# Binding the sheet edge of TrmK

A β-strand at an interface poses a double chemical problem: its backbone amides and carbonyls need hydrogen-bond partners, while the greasy side chains on either face need cover. A binder has to supply both without burying an unpaired charge. Here the strand belonged to the tRNA (adenine(22)-N(1))-methyltransferase TrmK from Bacillota, and the binder was a 63-residue miniprotein. All structures and binding outcomes below were computed, and none was measured in an assay.

Target sequence: RTILEEGAAKLIGVTKLILQPNIAAWQLREWSEQNYWLITSEAILREDNKIYEIMVLTPSEKPVTWTKQEIFFGPCLLQEQSAIFKSKWRHEANTWQNIIQTISNNQPISTENQAKIRELEHKIALVEDVLK

Starting binder: MSKLKIIEAVYDEKGNRLAVLKMENGDIIPAIVEGDGEFSLPFDPSQIPKKALEIMYKFAKEN

A model of the two together, with the target as the first chain:
Amino acid sequence: RTILEEGAAKLIGVTKLILQPNIAAWQLREWSEQNYWLITSEAILREDNKIYEIMVLTPSEKPVTWTKQEIFFGPCLLQEQSAIFKSKWRHEANTWQNIIQTISNNQPISTENQAKIRELEHKIALVEDVLK
Amino acid sequence: MSKLKIIEAVYDEKGNRLAVLKMENGDIIPAIVEGDGEFSLPFDPSQIPKKALEIMYKFAKEN
């Protein structure tokens, strides 16, 4: 609670944030939606065989709402669908399929692992829907 | 999950304010911050990939 209030106060007066998230960009997009920051630009790039995303946020006086796909993939990245974007998500989906197979080969499958499989299957379906 | 805290910023040679923000999920997010804002500790921009930093600077010049 205190951290949230302190963080918001430090952003008063900020007109643009240009961010390079490293773990889960979708969580930053959720934060931006909830905190009245509009995603105005995004980029995806490869350097030293690693993929990086960049996100530009500007303050919004109006509520910001994105679809689930836009939050997960990035509204700007989703609209462009560059070769790097497609390569990233095909790789992620393939990785998730391999994890599902590994879990499924270790019987019996715990309740926790069954939930993990469902989560990964959902994410794979999102990727397949976007990449057709 | 939704907490974002500015840890530190310094002005680079181009007058851009470089900062580090922390998410509740543990992510440490390098950023360029425009406008006014409060900052407290040094940040080392050498940890940002060069190509990524170049793109970030391009976005900083856009309106």
């Amino acid at each position: 609670r205190t951290i949230l209030e302190e963080g918001a106060a430090k952003l008063i007066g900020v007109t643009k944030l240009i961010l390079q998230p490293n773990i889960a960009a979708w969580q930053l997009r959720e934060w931006s939606e909830q905190n009245y920051w509009l995603i105005t630009s995004e980029a995806i790039l490869r350097e030293d065989n690693k993929i990086y995303e960049i996100m530009v946020l500007t303050p919004s006086e109006k509520p910001v709402t994105w679809t689930k796909q836009e939050i997960f993939f990035g509204p700007c990245l989703l609209q462009e669908q560059s070769a790097i974007f497609k390569s990233k998500w095909r790789h992620e989906a393939n990785t998730w399929q391999n994890i599902i197979q590994t879990i499924s080969n270790n019987q019996p499958i715990s309740t926790e692992n069954q939930a993990k499989i469902r989560e990964l299957e959902h994410k794979i379906a999102l990727v397949e829907d976007v990449l057709k | 999950m939704s907490k974002l805290k500015i840890i530190e910023a310094v002005y680079d040679e181009k007058g851009n304010r470089l900062a580090v923000l922390k998410m509740e999920n543990g992510d440490i997010i390098p950023a360029i911050v425009e406008g006014d804002g409060e900052f407290s500790l040094p940040f080392d921009p050498s940890q940002i990939p060069k190509k990524a930093l170049e793109i970030m600077y391009k976005f900083a010049k856009e309106n």

In the starting model, the binder's third strand ran along target residues Thr15 to Gln20. The binder's sheet covered target Leu11, Leu17, Leu19, Leu28 and Trp31, while its helix lay over target Ile18, Leu45, Ile54 and Val56. Each variant was made from the best design so far and compared with it.

## 1. K5R + P30N + E34M + D36E

Predicted affinity rose, and all four changes were carried forward. On the binder's first strand, Arg5 formed a salt bridge with target Glu6 and rested against Ile3, where lysine had made little contact. Binder Asn30 kept proline's backbone pairing with target Gln20 and added a hydrogen bond to that residue. These gains may have outweighed the losses: binder Met34 gave up the salt bridge to target Lys16, and binder Glu36 kept its backbone bonds but no longer packed against target Gly13.

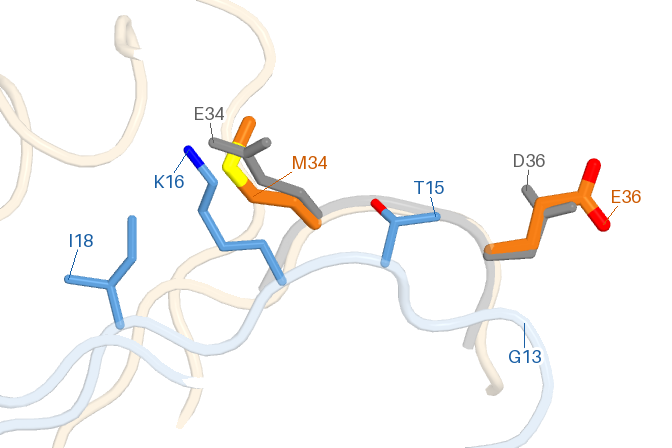
E34M and D36E near target Gly13, Thr15, Lys16 and Ile18, with old side chains gray, new ones orange and target residues blue. Each close-up shows one of several predicted models, with close polar atoms joined by dashes; the text follows the consensus of the predictions, so the two can differ.

## 2. R5N + I6E + N25H + P49Y

This variant underperformed badly in silico and gave no reliable binding pose. Binder Arg5 had paired with target Glu6, and binder Ile6 had covered target Leu11. Asparagine cannot form a salt bridge, and glutamate is a poor partner for leucine, so either might have hurt. So might the tyrosine replacing binder Pro49, which had sat against target Glu47 and Tyr52.

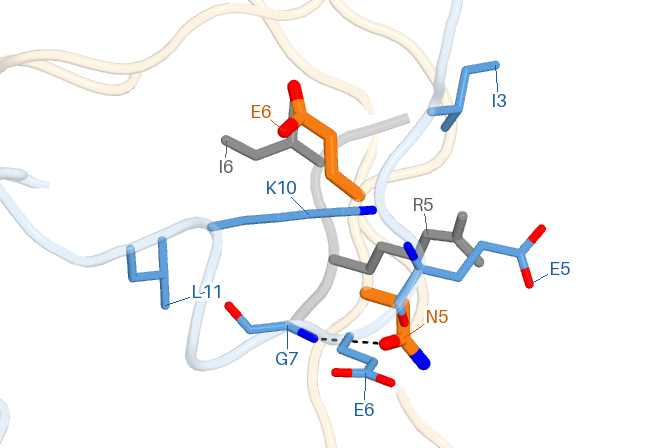
I6E and R5N beside target Ile3, Glu6, Lys10 and Leu11.

## 3. N30T + A60E + E62D

Predicted affinity fell sharply, and the complex could not be modelled with confidence. Threonine may have been unable to reproduce the hydrogen bond from binder Asn30 to target Gln20. A60E put a charge on the binder's helix near hydrophobic target Ile18, and E62D shortened a residue that had hydrogen-bonded to target Lys16.

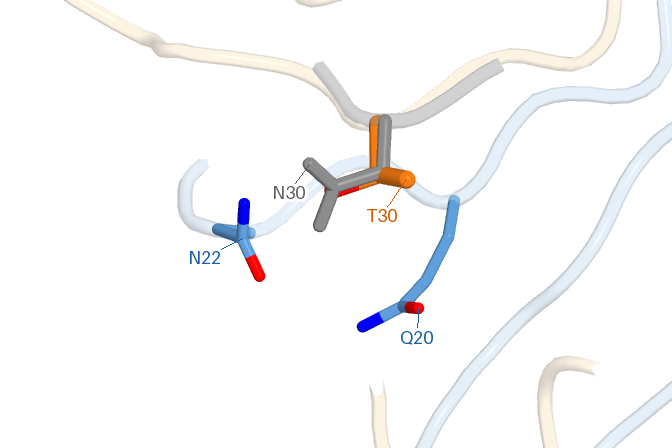
N30T next to target Gln20 and Asn22.

## 4. R5E + R17Y + I32W

These changes were predicted to be harmful. Binder Trp32 preserved isoleucine's backbone pairing and packing with target Ile18, and binder Tyr17 made no lasting contact. The clearest loss was at binder position 5, where reversing the charge removed the salt bridge to target Glu6 and the packing against Ile3. This suggested that a positive residue suited that spot.

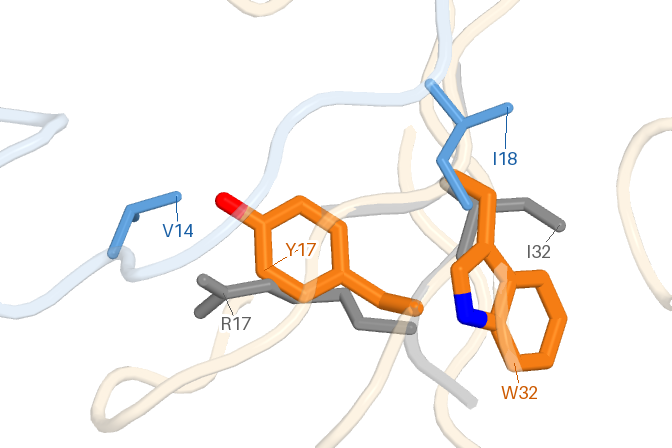
I32W and R17Y with target Val14 and Ile18.

## 5. K51R + M56Q + E62K

The combination was predicted to be very harmful, leaving no trustworthy pose. Binder Met56 had nestled against target Ile18, Gln20 and Ile54, a largely nonpolar site where a glutamine amide would probably be costly to bury. E62K also placed a positive charge near target Lys16. K51R, beside target Glu47, was chemically milder.

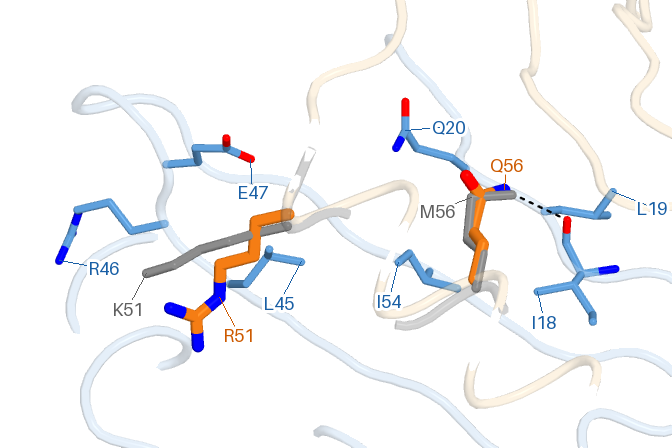
M56Q and K51R among target Ile18, Gln20, Glu47 and Ile54.

## 6. L21Y + V33F + P49W

Predicted affinity dropped steeply, with no convincing placement of the binder. Binder Val33 had fitted against target Val14 and Leu17, binder Pro49 against target Glu47 and Tyr52, and binder Leu21 had grazed target Leu19. All three became larger aromatic residues, so crowding was a plausible cause, though its location remained unknown.

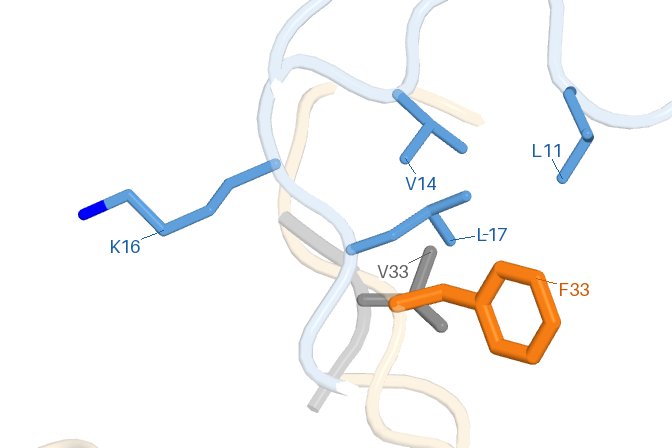
V33F facing target Leu11, Val14, Lys16 and Leu17.

## 7. S2T + L4M + E36R + E62D

The variant underperformed in silico. Binder Met4 still covered target Trp31, as leucine had, and binder Thr2 only brushed the target. Binder Arg36, however, lost the backbone pairing with target Val14, and the shorter binder Asp62 lost the hydrogen bond to target Lys16. Weaker anchoring around this end of the target strand may explain the decline.

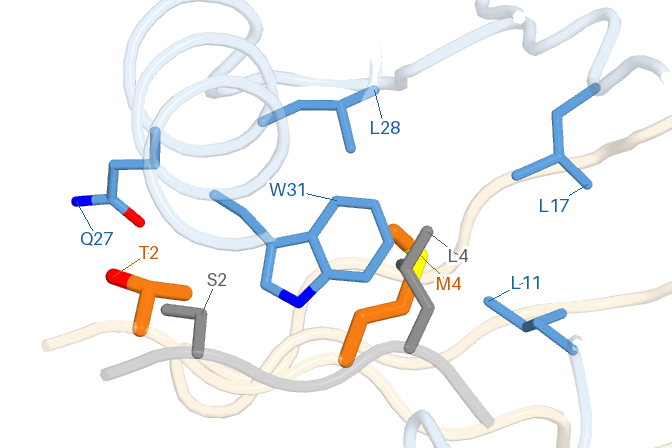
L4M and S2T near target Leu11, Leu28 and Trp31.

## 8. N30V + P49S + A52T + M56F

Predicted affinity fell a long way, and no dependable pose emerged. Valine could not offer the side-chain hydrogen bond available to binder Asn30 at target Gln20. The other changes altered the binder's helix and the loop before it, where Pro49, Ala52 and Met56 had met target Tyr52, Leu45 and Ile54 respectively. Their separate effects could not be untangled.

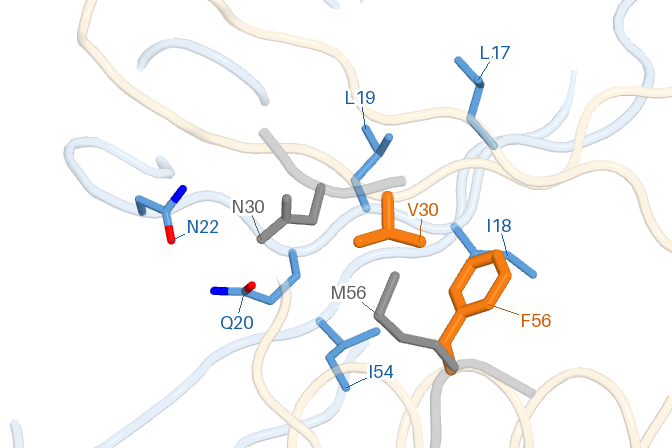
M56F and N30V, laid onto the earlier design's pose, with target Ile18, Gln20, Asn22 and Ile54.

## 9. L4K + I48V + A60L

This set was predicted to be harmful. Binder Leu4 had packed against target Trp31, whereas lysine found no stable partner. Binder Leu60 gained contact with target Ile18, and binder Val48 stayed marginal near target Gln20. Losing the hydrophobic contact with the tryptophan was the likeliest cost.

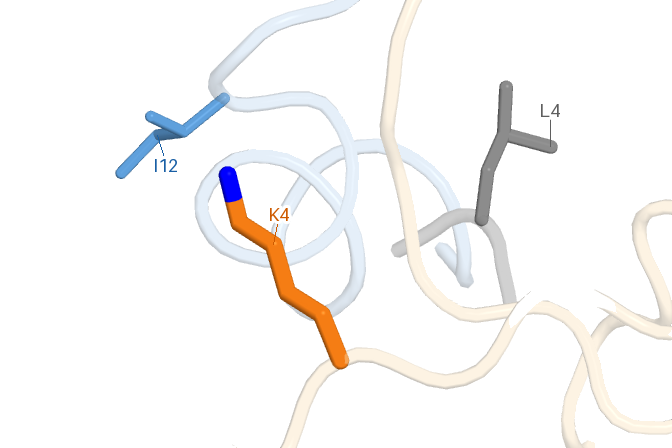
L4K near target Ile12, with the old binder laid onto the new pose.

## 10. E24S + D27N + K51Y + F59V

Predicted affinity fell. Binder Phe59 had spanned target Ile18, Ser41, Ala43, Ile54 and Val56, but valine reached only the isoleucines. Binder Tyr51 met target Tyr52 instead of Glu47, and binder Asn27 loosened its contact with target Ile23. The pose shifted, and the backbone hydrogen bonds from binder positions 50 and 51 to target Glu47 disappeared. The helix seemed to have lost support at both ends.

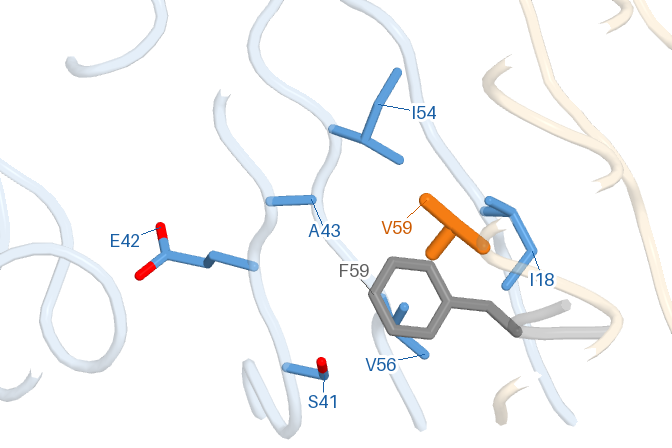
F59V over target Ile18, Ser41, Ala43, Ile54 and Val56.

## 11. R5M + I6L + I32V + F59I

The variant underperformed the best design so far in silico. Like valine, isoleucine at binder position 59 reached only target Ile18 and Ile54, suggesting that this broad patch needed a larger side chain. Binder Met5 lost the salt bridge to target Glu6, binder Leu6 left target Leu11, and the helix lost its hydrogen bonds to target Glu47. Binder Val32 retained its contacts with target Ile18.

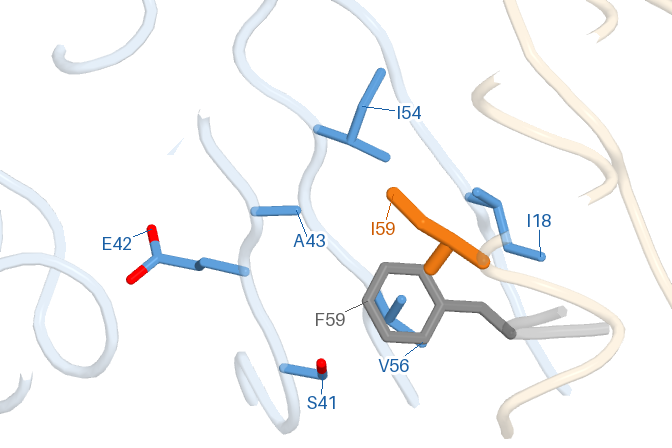
F59I against target Ile18, Ser41, Ala43, Ile54 and Val56.

## 12. K3Y + L4Q + I55F + F59L

These changes were predicted to be severely harmful, and the binding pose became uncertain. They disturbed several hydrophobic contacts at once. Binder Leu4, on target Trp31, became polar; binder Ile55, on target Leu45 and Ile54, grew bulkier; and binder Phe59 lost its ring. Leucine's similar greasiness may not have made up for its different shape.

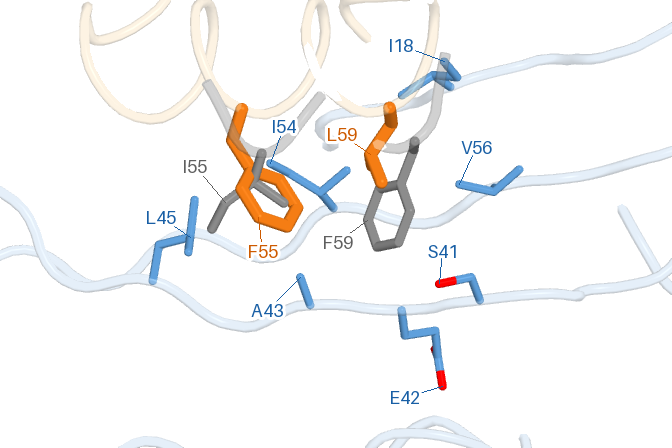
F59L and I55F by target Ile18, Ala43, Leu45, Ile54 and Val56.

## 13. G35H + K51E + M56F

Predicted affinity declined. Binder His35 gained packing against target Gly13 and Val14, and binder Phe56 kept methionine's partners, so that ring could be accommodated. Binder Glu51, however, brought a negative charge close to target Glu47, and the backbone hydrogen bonds to that residue vanished. Repulsion at the start of the helix was the most plausible explanation.

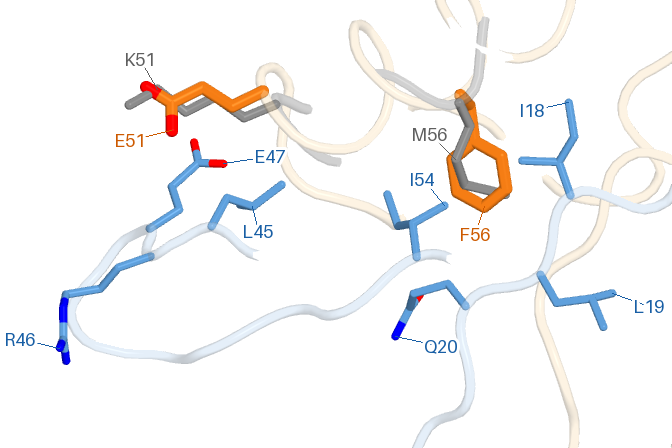
M56F and K51E with target Ile18, Gln20, Glu47 and Ile54.

## 14. V20L + I28K + I29V

This variant outperformed the best design so far in silico, and all three changes were kept. Binder Val29 touched target Leu19, Pro21 and Leu28, just as isoleucine had. Binder Lys28 lost a backbone hydrogen bond to target Asn22, and binder Leu20 stayed off the interface. The contacts did not explain the gain.

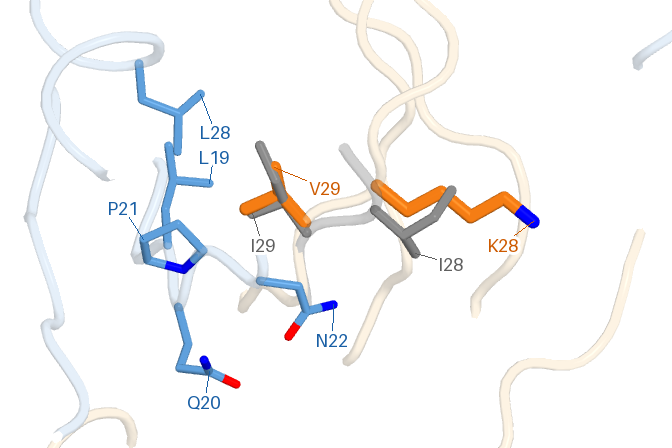
I29V and I28K alongside target Leu19, Pro21, Asn22 and Leu28.

## 15. K3E + D27S + M34E

The changes were predicted to be helpful and were carried forward. Restoring glutamate at binder position 34 recovered the salt bridge to target Lys16 while preserving the backbone pairing, probably contributing to the gain. Binder Ser27 kept aspartate's contact with target Ile23 without its charge. Binder Glu3 lay loosely near target Lys10, and the neighboring binder Ser2 gained a backbone hydrogen bond to target Trp31.

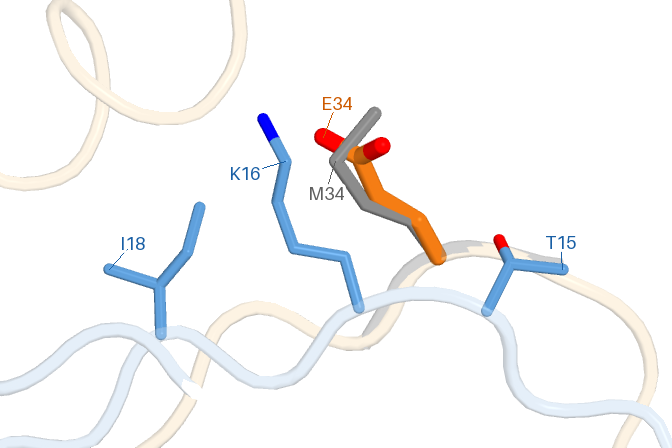
M34E beside target Thr15, Lys16 and Ile18.

## 16. K14E + A52V + I55V

Predicted affinity fell. Binder Ala52 had rested on target Leu45, but valine instead met target Gln20, Tyr52 and Ile54. The shortened binder Val55 also lost target Leu45, and the backbone hydrogen bonds from binder Lys50 and Lys51 to target Glu47 broke. The helix apparently sat less well. Binder position 14 stayed clear of the target.

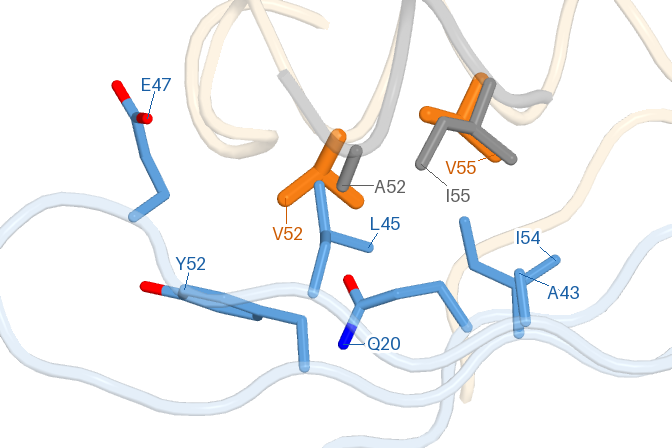
A52V and I55V among target Gln20, Leu45, Glu47, Tyr52 and Ile54.

## 17. G37A + F39Y + A52V

In silico, this variant underperformed. Binder Val52 touched more of the target than alanine had, yet binder Lys50 again lost its hydrogen bond to target Glu47. The loop changes added only glancing contacts, while the salt bridge from binder Glu34 to target Lys16 disappeared. Extra packing did not appear to repay the lost polar interactions.

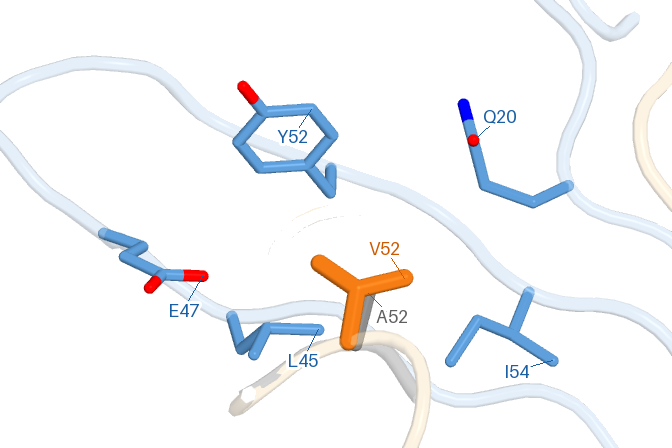
A52V near target Gln20, Leu45, Glu47, Tyr52 and Ile54.

## 18. V29I + A52V + M56L

Predicted affinity fell substantially. Binder Ile29 kept valine's partners, while binder Leu56 lost methionine's contact with target Gln20. Binder Val52 touched target Leu45 and Tyr52, and binder Lys50 once more let go of target Glu47. That recurring loss suggested that valine crowded the start of the helix, although the contacts did not account for the size of this drop.

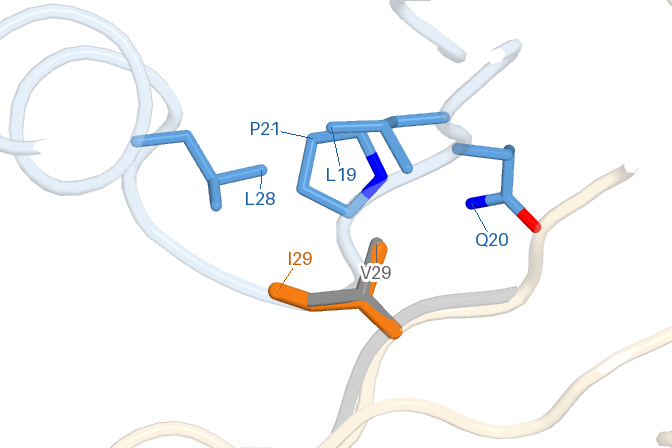
V29I against target Leu19, Gln20, Pro21 and Leu28.

## The resulting design

The overall best was variant 15, which carried K3E + K5R + V20L + D27S + I28K + I29V + P30N + D36E relative to the start. Its predicted affinity was far higher than the starting design's, and its interface was modelled with confidence.

Final binder: MSELRIIEAVYDEKGNRLALLKMENGSKVNAIVEGEGEFSLPFDPSQIPKKALEIMYKFAKEN

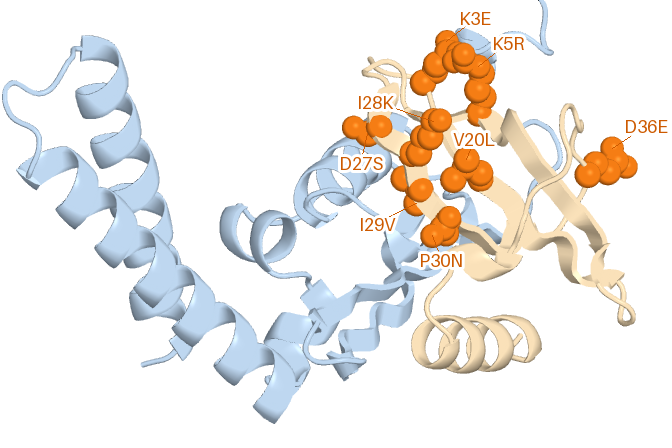
The final complex, with the target pale blue, the binder pale orange and side chains that differ from the start as orange spheres.

## What this target wants from a binder

Because changes always came in groups, preferences at single positions remained inferences. The predictions favored a binder strand paired backbone to backbone with target Gly13 through Gln20, using binder positions 30, 32, 34 and 36. Along it, they favored Asn30 to hydrogen-bond with target Gln20, Glu34 to pair with target Lys16, and compact hydrophobic residues at 29, 32 and 33.

On one face, the models favored binder Leu4 and Ile6 over target Trp31 and Leu11. Binder Arg5 accompanied an early predicted gain, though its salt bridge was not among the final model's contacts. On the other face, they favored a close-fitting binder helix: small Ala52 against target Leu45, Ile55 and Met56 around target Ile54, and aromatic Phe59 across the patch from target Ile18 to Val56. Binder Lys50 and Lys51 held target Glu47 through their backbone, and binder Glu62 hydrogen-bonded to target Lys16.

The predictions disfavored polar replacements at binder positions 4, 6 and 56, aliphatic replacements for Phe59, extra bulk at 49 or 52, and acidic residues facing target Glu6 or Glu47.